# Substitutions in an antibody Fv against a Variovorax XRE-family transcriptional regulator

Target sequence: MATLLSPTAHTMRQRFGEWLKTRREDAGVTQLEMSKILGHSYVSMVSQVERGRSLIPPPDLRAWAEAINVKPKEFALQYLYWCHPEASAMLTGVDPFEAEGLEPNPKGAAANPGGHSAAAKKAKKK

Starting Fv: VH: DVQLQESGPSLVKPSQTLSLTCSVTGDSISSNQWSWIRKFPGNRLEYMGYVNRNGRAKYNPSLKSRISITRDTSKNQYYLDLNSVTTEDTATYYCANYWLDYWGQGTLVTVSA VL: DIVLTQSPATLSVTPGNSVSLSCRASQSVGMDLHWYQQKSHESPRLLIKYIPVLESGIPSRFRGRGRGTRFRLSINSVETEDFGMYFCQQSLQSISTFGGGTKLEIK

Predicted structure:
């Protein structure tokens, strides 16, 4: 279960990463500078999040927001919308998958070409 | 509370440089990012550009090399310079923070011979 | 280049009635759609920052909603102080854009 990320969920994380990169660049902060502010040994964590490959640990959200001069509340709203869309929908009444024209769980194994867990794919029927 | 106030000439002749100052109180200009926006006759708004915390700027491509946004942290001010103006640059000019939740009062600049 | 198209250009309403203002984006902007009110001789006032989140101090009769590339600002039971211009704005790109505006006027 935890090893499988739907193609749609992966797309949403990538869009968060693009948003994050743009806000970091707006603030004039390089990945290296941001990593130093956050106390990371390497730029890889910032890079992986911006590419949709990793999530920001929730206790760290405020520090990430402040590093790039984004209000913590606004940062948290964006993080929930893209990375935890079900929670965002419960809070705002707006379904991010529907708003973005994406299916939460695309049908079949073809929607997840690297297919790992068949049980996760069967949990969401058409 | 953050407050912004525009100042500069209300009349500029064509081909000259339009130069405006935004004075900021209630925040350090070096801690944030700051924008210029203008409103044309007919109520069209145009985002002109911003200066970030490092003093570097990004500009609306429609203004290309005509625009410069700079700052002076010791005076807690930032500036707009718009070169080679024409009557089409007649507008109300606003300074605002990057988030556009704090705006100056706006200053009407007329470009006329 | 993200174009925001607002409609209608002018909306006439009797105080006490409800209205809905439309903003359509040329592409998805996620949550990065915002709404401003501007009354005559005043600076724009932020109403909604990151749809649907209402800015602090804005009356609850204002509500933002979005679906796909279509966004709406609703005003329930319009009051006389609500008349003026309304603009949508996107901030997904580093250089943002505004819609052309909707004038809300008394019927």
């Amino acid at each position: 279960m935890a090893t499988l990320l739907s193609p749609t969920a992966h797309t949403m994380r990538q869009r968060f990463g693009e948003w994050l990169k743009t806000r970091r660049e707006d603030a004039g902060v390089t990945q290296l500078e941001m990593s130093k502010i956050l106390g990371h040994s390497y730029v890889s964590m910032v890079s992986q999040v911006e590419r949709g490959r990793s999530l920001i640990p929730p206790p760290d959200l405020r520090a990430w927001a402040e590093a790039i001069n984004v209000k913590p509340k606004e940062f948290a709203l964006q993080y929930l919308y893209w990375c935890h869309p079900e929670a965002s929908a419960m809070l705002t009444g707006v379904d991010p998958f529907e708003a973005e024209g994406l299916e939460p769980n695309p049908k079949g194994a073809a929607a997840n070409p690297g297919g790992h867990s068949a049980a996760a794919k069967k949990a969401k029927k058409k | 509370d953050v407050q912004l106030q525009e100042s500069g000439p209300s009349l500029v002749k064509p081909s000259q440089t339009l130069s405006l100052t935004c004075s900021v109180t209630g925040d350090s200009i070096s801690s944030n990012q700051w924008s210029w926006i203008r409103k044309f006759p007919g109520n069209r708004l145009e985002y002109m550009g911003y200066v970030n915390r490092n003093g570097r700027a990004k500009y609306n491509p429609s203004l290309k090399s005509r625009i410069s946004i700079t700052r002076d942290t010791s005076k807690n001010q930032y500036y707009l310079d718009l070169n080679s103006v024409t009557t089409e640059d007649t507008a109300t000019y606003y300074c605002a923070n990057y988030w556009l939740d704090y705006w100056g009062q706006g200053t009407l600049v007329t470009v006329s011979a | 280049d993200i174009v925001l198209t607002q409609s209608p250009a002018t909306l006439s309403v009797t105080p006490g009635n409800s209205v809905s203002l439309s903003c359509r984006a040329s592409q998805s902007v996620g949550m990065d759609l915002h709404w401003y009110q501007q009354k005559s001789h005043e600076s724009p006032r932020l109403l909604i920052k990151y749809i649907p989140v209402l800015e602090s101090g804005i009356p609850s009769r204002f509500r933002g909603r979005g679906r796909g590339t279509r966004f709406r600002l609703s005003i329930n039971s319009v009051e006389t102080e609500d008349f003026g211009m309304y603009f949508c704005q996107q901030s997904l790109q580093s250089i943002s854009t505004f819609g052309g505006g909707t004038k809300l006027e008394i019927k």

The site on this regulator is mostly helical. It includes R23, D26 and A27, the loop residues G28 and N69 to K71, and a helical face running from E74 to W82.

Numbering is sequential along each chain. Binder residues are marked heavy or light, and unmarked residues are the target's. All structures and binding outcomes here are computed, not measured. Each step modifies the incumbent, the best design so far.

## Step 1: heavy R53K + light S94M

Is predicted binding worse or better with this pair?

Prediction: Worse.

In CDR-H2, lysine stays against N69 but loses arginine's hydrogen bond to the A67 backbone. In CDR-L3, methionine rests on D26 but cannot replace serine's hydrogen bond to it. Either loss could contribute, and the starting design remains the incumbent.

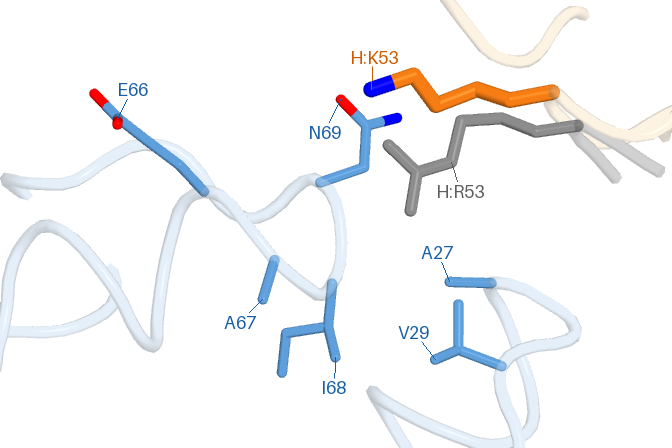
Heavy R53K near A67 and N69, with the old side chain gray, the new one orange and target residues blue. Each close-up shows one of several predicted models, with close polar atoms joined by dashes; the discussion ignores those that don't recur across predictions.

## Step 2: heavy Q33F + light M31E + light V53Y

Is this trio a predicted upgrade over the incumbent?

Prediction: No, it's a large downgrade.

No reliable complex emerges. Heavy Q33 (CDR-H1) had hydrogen-bonded to the A27 backbone, light M31 (CDR-L1) lay against L77, Q78 and Y81, and light V53 (CDR-L2) touched L77. Bulky rings, or a charge on that largely nonpolar patch, may fit poorly.

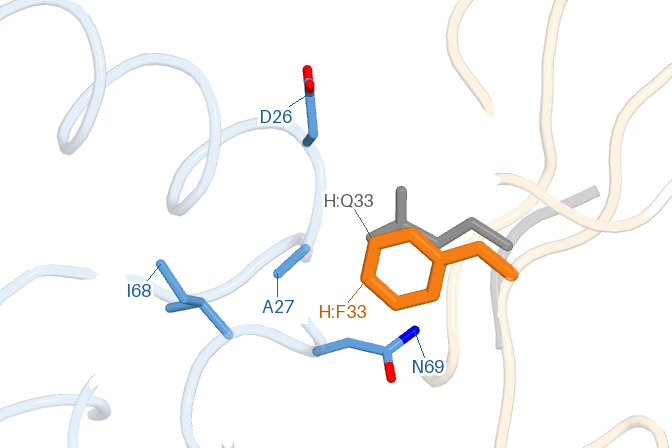
Heavy Q33F near D26, A27 and N69.

## Step 3: heavy Y50N + heavy R53S + heavy N54S

Choose one label for these CDR-H2 substitutions: beneficial, detrimental, or neutral.

Prediction: Neutral.

The smaller side chains give up hydrogen bonds to D26 and the backbones of A67 and G28. New ones may compensate: heavy S53 to the A27 backbone, heavy S31's backbone to N69, and heavy Y98 to R23. The incumbent stays.

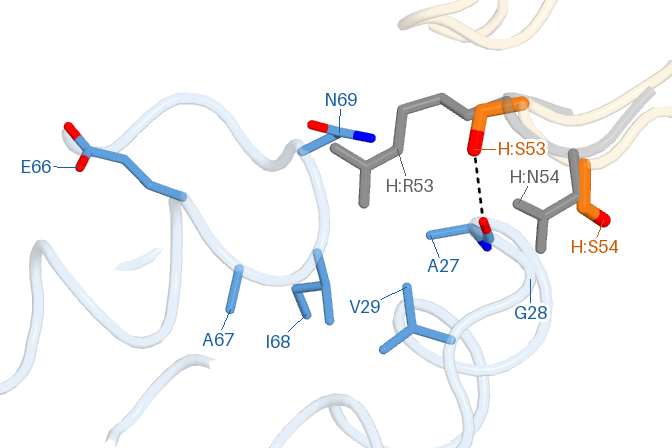
Heavy R53S + heavy N54S near A27, G28 and A67.

## Step 4: heavy Y50P + heavy Y98D

What does this pair do to predicted affinity?

Prediction: Lowers it sharply.

Both tyrosines had hydrogen-bonded to D26, and the variant has no dependable binding arrangement. Aspartate in CDR-H3 could repel D26, while proline could distort the strand entering CDR-H2.

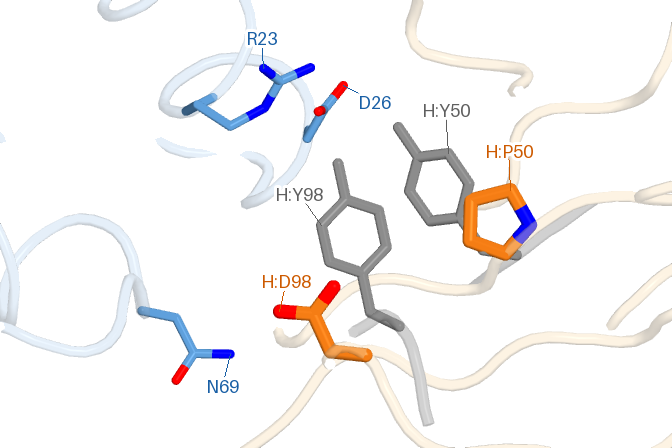
Heavy Y98D + heavy Y50P, laid onto the earlier design's pose, near R23 and D26.

## Step 5: heavy Q33L + heavy D101E

True or false: with this pair, the binder is no longer expected to bind as well as the incumbent.

Prediction: False; it binds better now.

Leucine trades glutamine's hydrogen bond for nonpolar contact with both D26 and A27. In CDR-H3, the longer glutamate keeps the K71 salt bridge, though it approaches the like-charged E74. Heavy Y98 gains a hydrogen bond to R23, and heavy W99 settles against that same arginine. A snugger fit may explain the gain, and both substitutions enter the new incumbent.

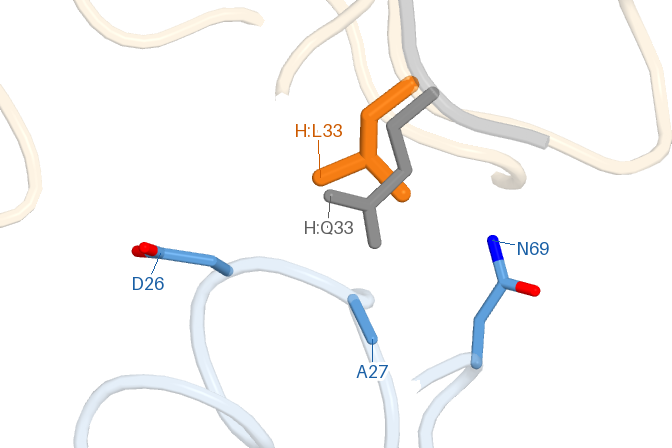
Heavy Q33L near D26, A27 and N69.

## Step 6: heavy L33H + light M31L

Does this pair help or hurt predicted binding?

Prediction: Hurts.

Histidine keeps contact with A27 but not D26. Heavy Y98 loses its bond to R23, and heavy W99 leaves V70. Light L31 touches the same residues as methionine, so suspicion falls on the histidine, although it is not tested alone.

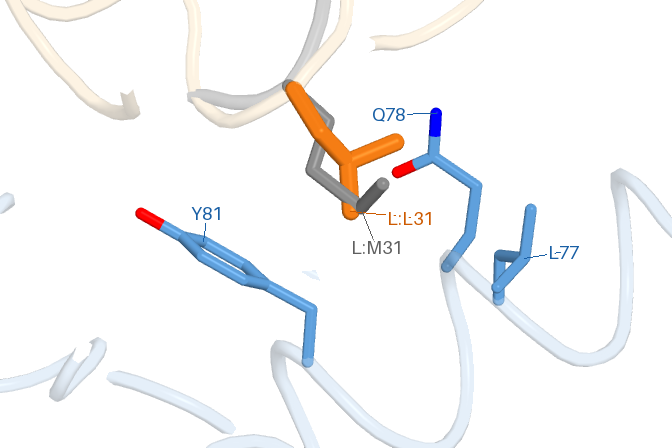
Light M31L beside L77, Q78 and Y81.

## Step 7: light L92I + light Q93N + light S94R

Is predicted binding worse or better with these CDR-L3 substitutions?

Prediction: Much worse.

The model cannot place this variant convincingly. Previously, light L92's backbone hydrogen-bonded to R23, light Q93 grazed it, and light S94 bonded to D26. Arginine might suit D26 in charge, but it could crowd the site or repel R23.

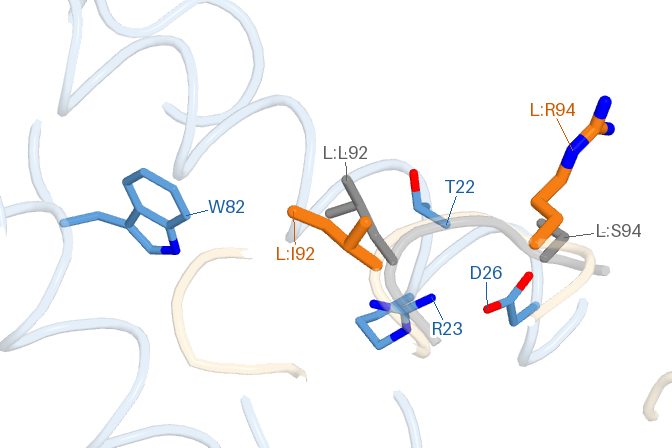
Light S94R + light L92I near T22, R23 and D26.

## Step 8: light S28H + light M31Y

Is this CDR-L1 pair a predicted upgrade over the incumbent?

Prediction: No, it's a steep downgrade.

The modelled complex becomes unreliable. Histidine replaces a serine that hydrogen-bonded to E100, and tyrosine may be too bulky for methionine's place against L77, Q78 and Y81.

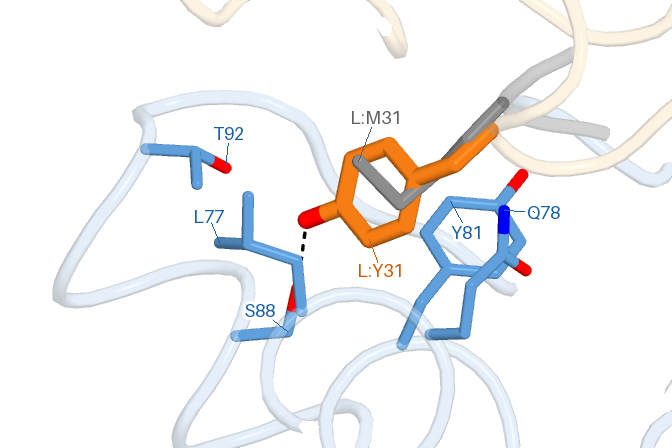
Light M31Y near L77, Q78 and Y81.

## Step 9: heavy N54K + light M31I + light P52T

Which label fits this trio: beneficial, detrimental, or neutral?

Prediction: Beneficial.

Lysine keeps asparagine's hydrogen bond to the G28 backbone, lies against that residue, and reaches E33 to form a salt bridge. Isoleucine preserves methionine's contacts, and light position 52 (CDR-L2) has no lasting contact in either design. Light Y50 also gains a hydrogen bond to E74. The salt bridge is a plausible contributor, but credit is shared, and all three are carried forward.

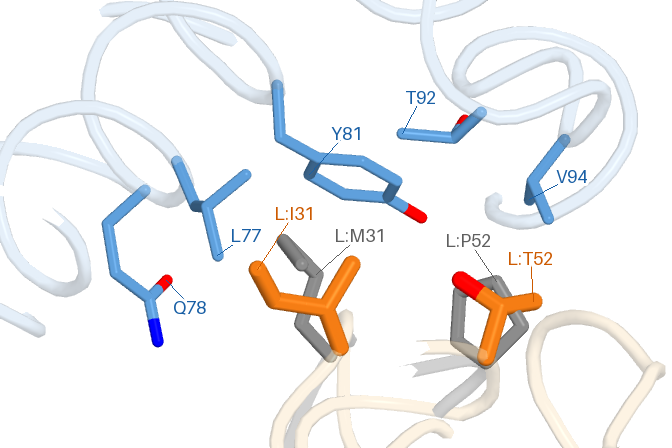
Light M31I + light P52T near L77, Q78, Y81 and T92.

## Step 10: heavy Y50F + light G30I

What does this pair do to predicted affinity?

Prediction: Lowers it greatly.

Phenylalanine still touches D26 but lacks the hydroxyl to bond with it. In CDR-L1, isoleucine presses on Y81 and W82, which glycine only brushed. Step 3 tolerated losing the heavy Y50 bond, so strain from replacing a flexible glycine is possible, but the contacts alone do not explain so large a drop.

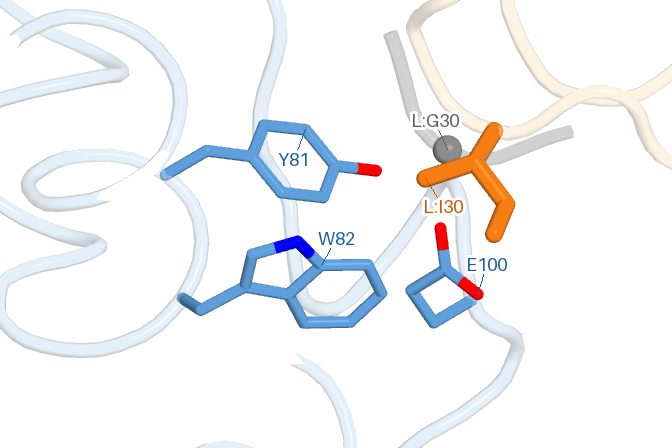
Light G30I near Y81, W82 and E100.

## Step 11: heavy I29V + heavy S31R

True or false: with this CDR-H1 pair, the binder is no longer expected to bind as well as the incumbent.

Prediction: False; it binds about as well.

Heavy position 29 has no persistent target contact, and heavy position 31 only skims N69 with either side chain. Neither substitution is kept.

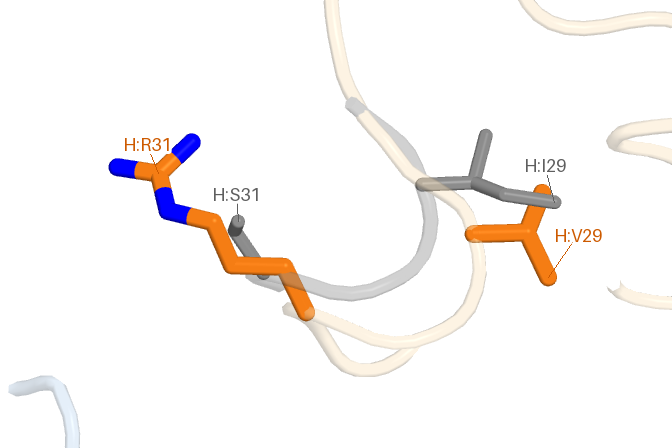
Heavy S31R + heavy I29V, with no target residue close enough to draw.

## Step 12: heavy Y50S + light Y50F + light S91T

Does this trio help or hurt predicted binding?

Prediction: Neither.

Heavy S50 lets go of D26, but heavy K58 forms a salt bridge there, perhaps compensating. Light F50 (CDR-L2) stays against E74 while losing the hydrogen bond and the L77 contact. Light T91 (CDR-L3) retains the bond to R23, which uses its backbone. The incumbent stands.

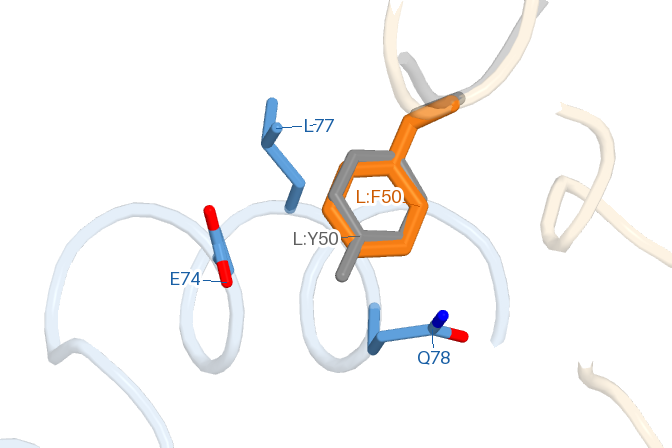
Light Y50F near E74, L77 and Q78.

## Step 13: heavy E101G + light S94D

Is predicted binding worse or better with this pair?

Prediction: Far worse.

No trustworthy complex is found. Glycine removes the acid that paired with K71, and aspartate puts a negative charge where serine bonded to the negative D26. Either could be responsible.

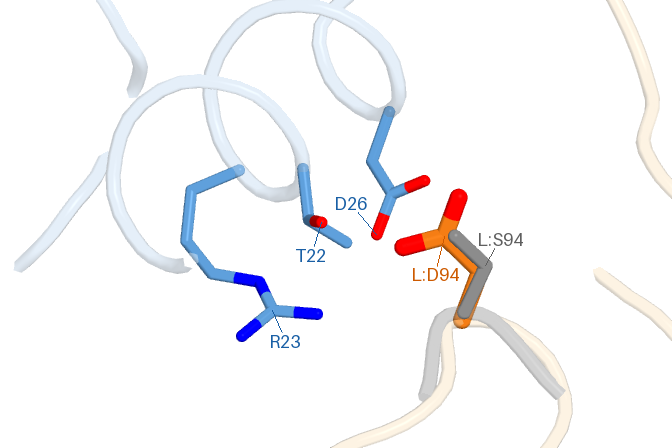
Light S94D, laid onto the earlier design's pose, near R23 and D26.

## Step 14: heavy K54R + light I31D + light Y50H

Is this trio a predicted upgrade over the incumbent?

Prediction: No, it's a downgrade.

Arginine keeps the E33 salt bridge but loses the G28 hydrogen bond. Aspartate bonds to Q78 and still touches Y81, yet abandons L77. Histidine preserves tyrosine's contacts. The lost hydrogen bond and reduced nonpolar cover are plausible costs.

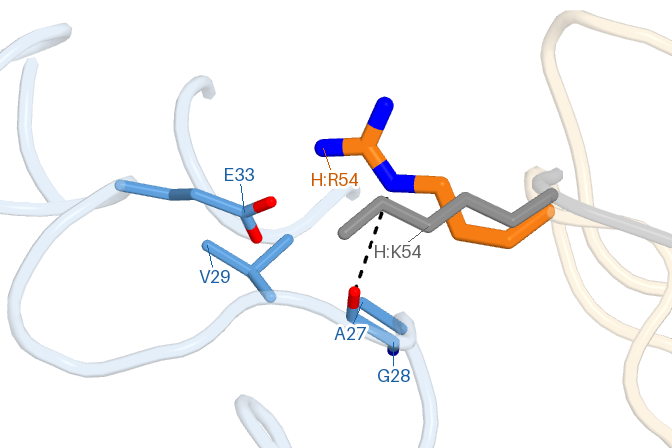
Heavy K54R near G28 and E33.

## Step 15: heavy N52Q + heavy Y98F

Choose one label for this pair: beneficial, detrimental, or neutral.

Prediction: Neutral.

In CDR-H2, asparagine made only glancing contact, whereas the longer glutamine hydrogen-bonds to the backbones of E25 and D26. Phenylalanine stays against D26 but gives up tyrosine's hydrogen bond. Gains and losses may cancel, and the incumbent is unchanged.

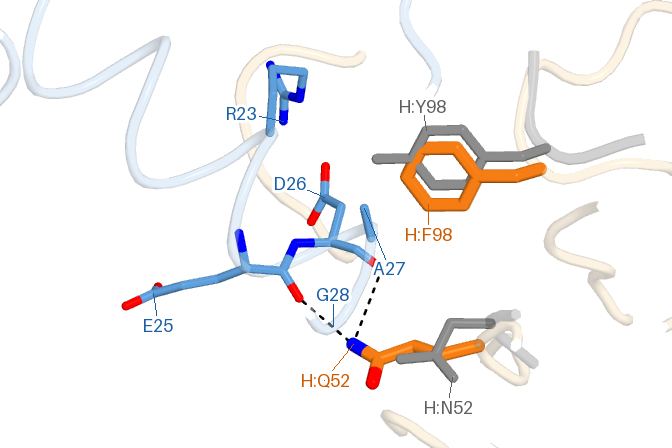
Heavy N52Q + heavy Y98F near E25, D26 and A27.

## Step 16: heavy I29V + heavy S31R + heavy A57S

What does this trio do to predicted affinity?

Prediction: Nothing meaningful; affinity holds steady.

This is step 11 plus a CDR-H2 substitution at a position with no stable target contact. The interface looks much the same, and nothing is carried forward.

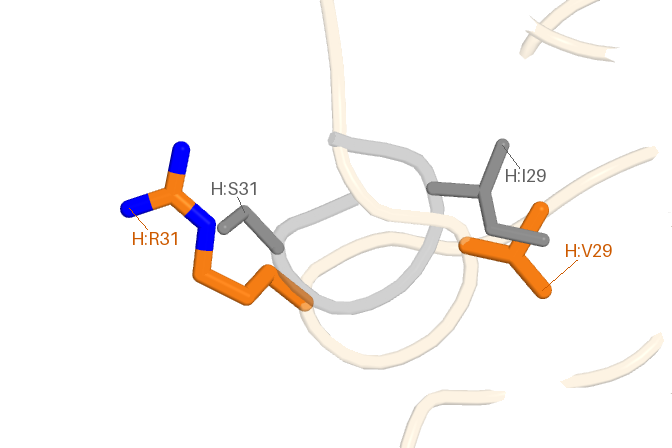
Heavy S31R + heavy I29V, with no target residue within drawing distance.

## What this target wants

The best design comes from step 9 and carries heavy Q33L + heavy N54K + heavy D101E + light M31I + light P52T. It is predicted to bind far better than the start, with a confidently modelled interface.

Final Fv: VH: DVQLQESGPSLVKPSQTLSLTCSVTGDSISSNLWSWIRKFPGNRLEYMGYVNRKGRAKYNPSLKSRISITRDTSKNQYYLDLNSVTTEDTATYYCANYWLEYWGQGTLVTVSA VL: DIVLTQSPATLSVTPGNSVSLSCRASQSVGIDLHWYQQKSHESPRLLIKYITVLESGIPSRFRGRGRGTRFRLSINSVETEDFGMYFCQQSLQSISTFGGGTKLEIK

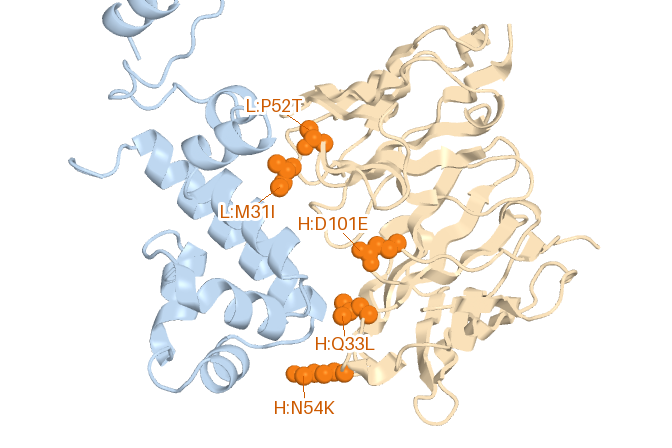
The whole final complex, with the target pale blue, the binder pale orange and side chains that differ from the start as orange spheres.

Because substitutions come in groups, preferences at single positions are inferences. Around R23, D26 and A27, the predictions favor leucine at heavy 33, aromatic rings at heavy 98 and 99, serine at light 94, and backbone hydrogen bonds from light 91 and 92. The bonds from heavy Y50 and heavy Y98 to D26 each appear replaceable when other contacts form.

They also favor complementary charges: lysine at heavy 54 for E33 and an acid at heavy 101 for K71. In the final model, the framework residues light K49 and light R67 pair with E74 and E98. The L77, Q78 and Y81 patch appears to suit a medium nonpolar side chain at light 31, with light S28 and light D32 hydrogen-bonding to E100 and Q78.

The predictions argue against acids facing D26, rings at heavy 33, and acids or tyrosine at light 31. They also caution against replacing light G30 or light S94 with something bulky.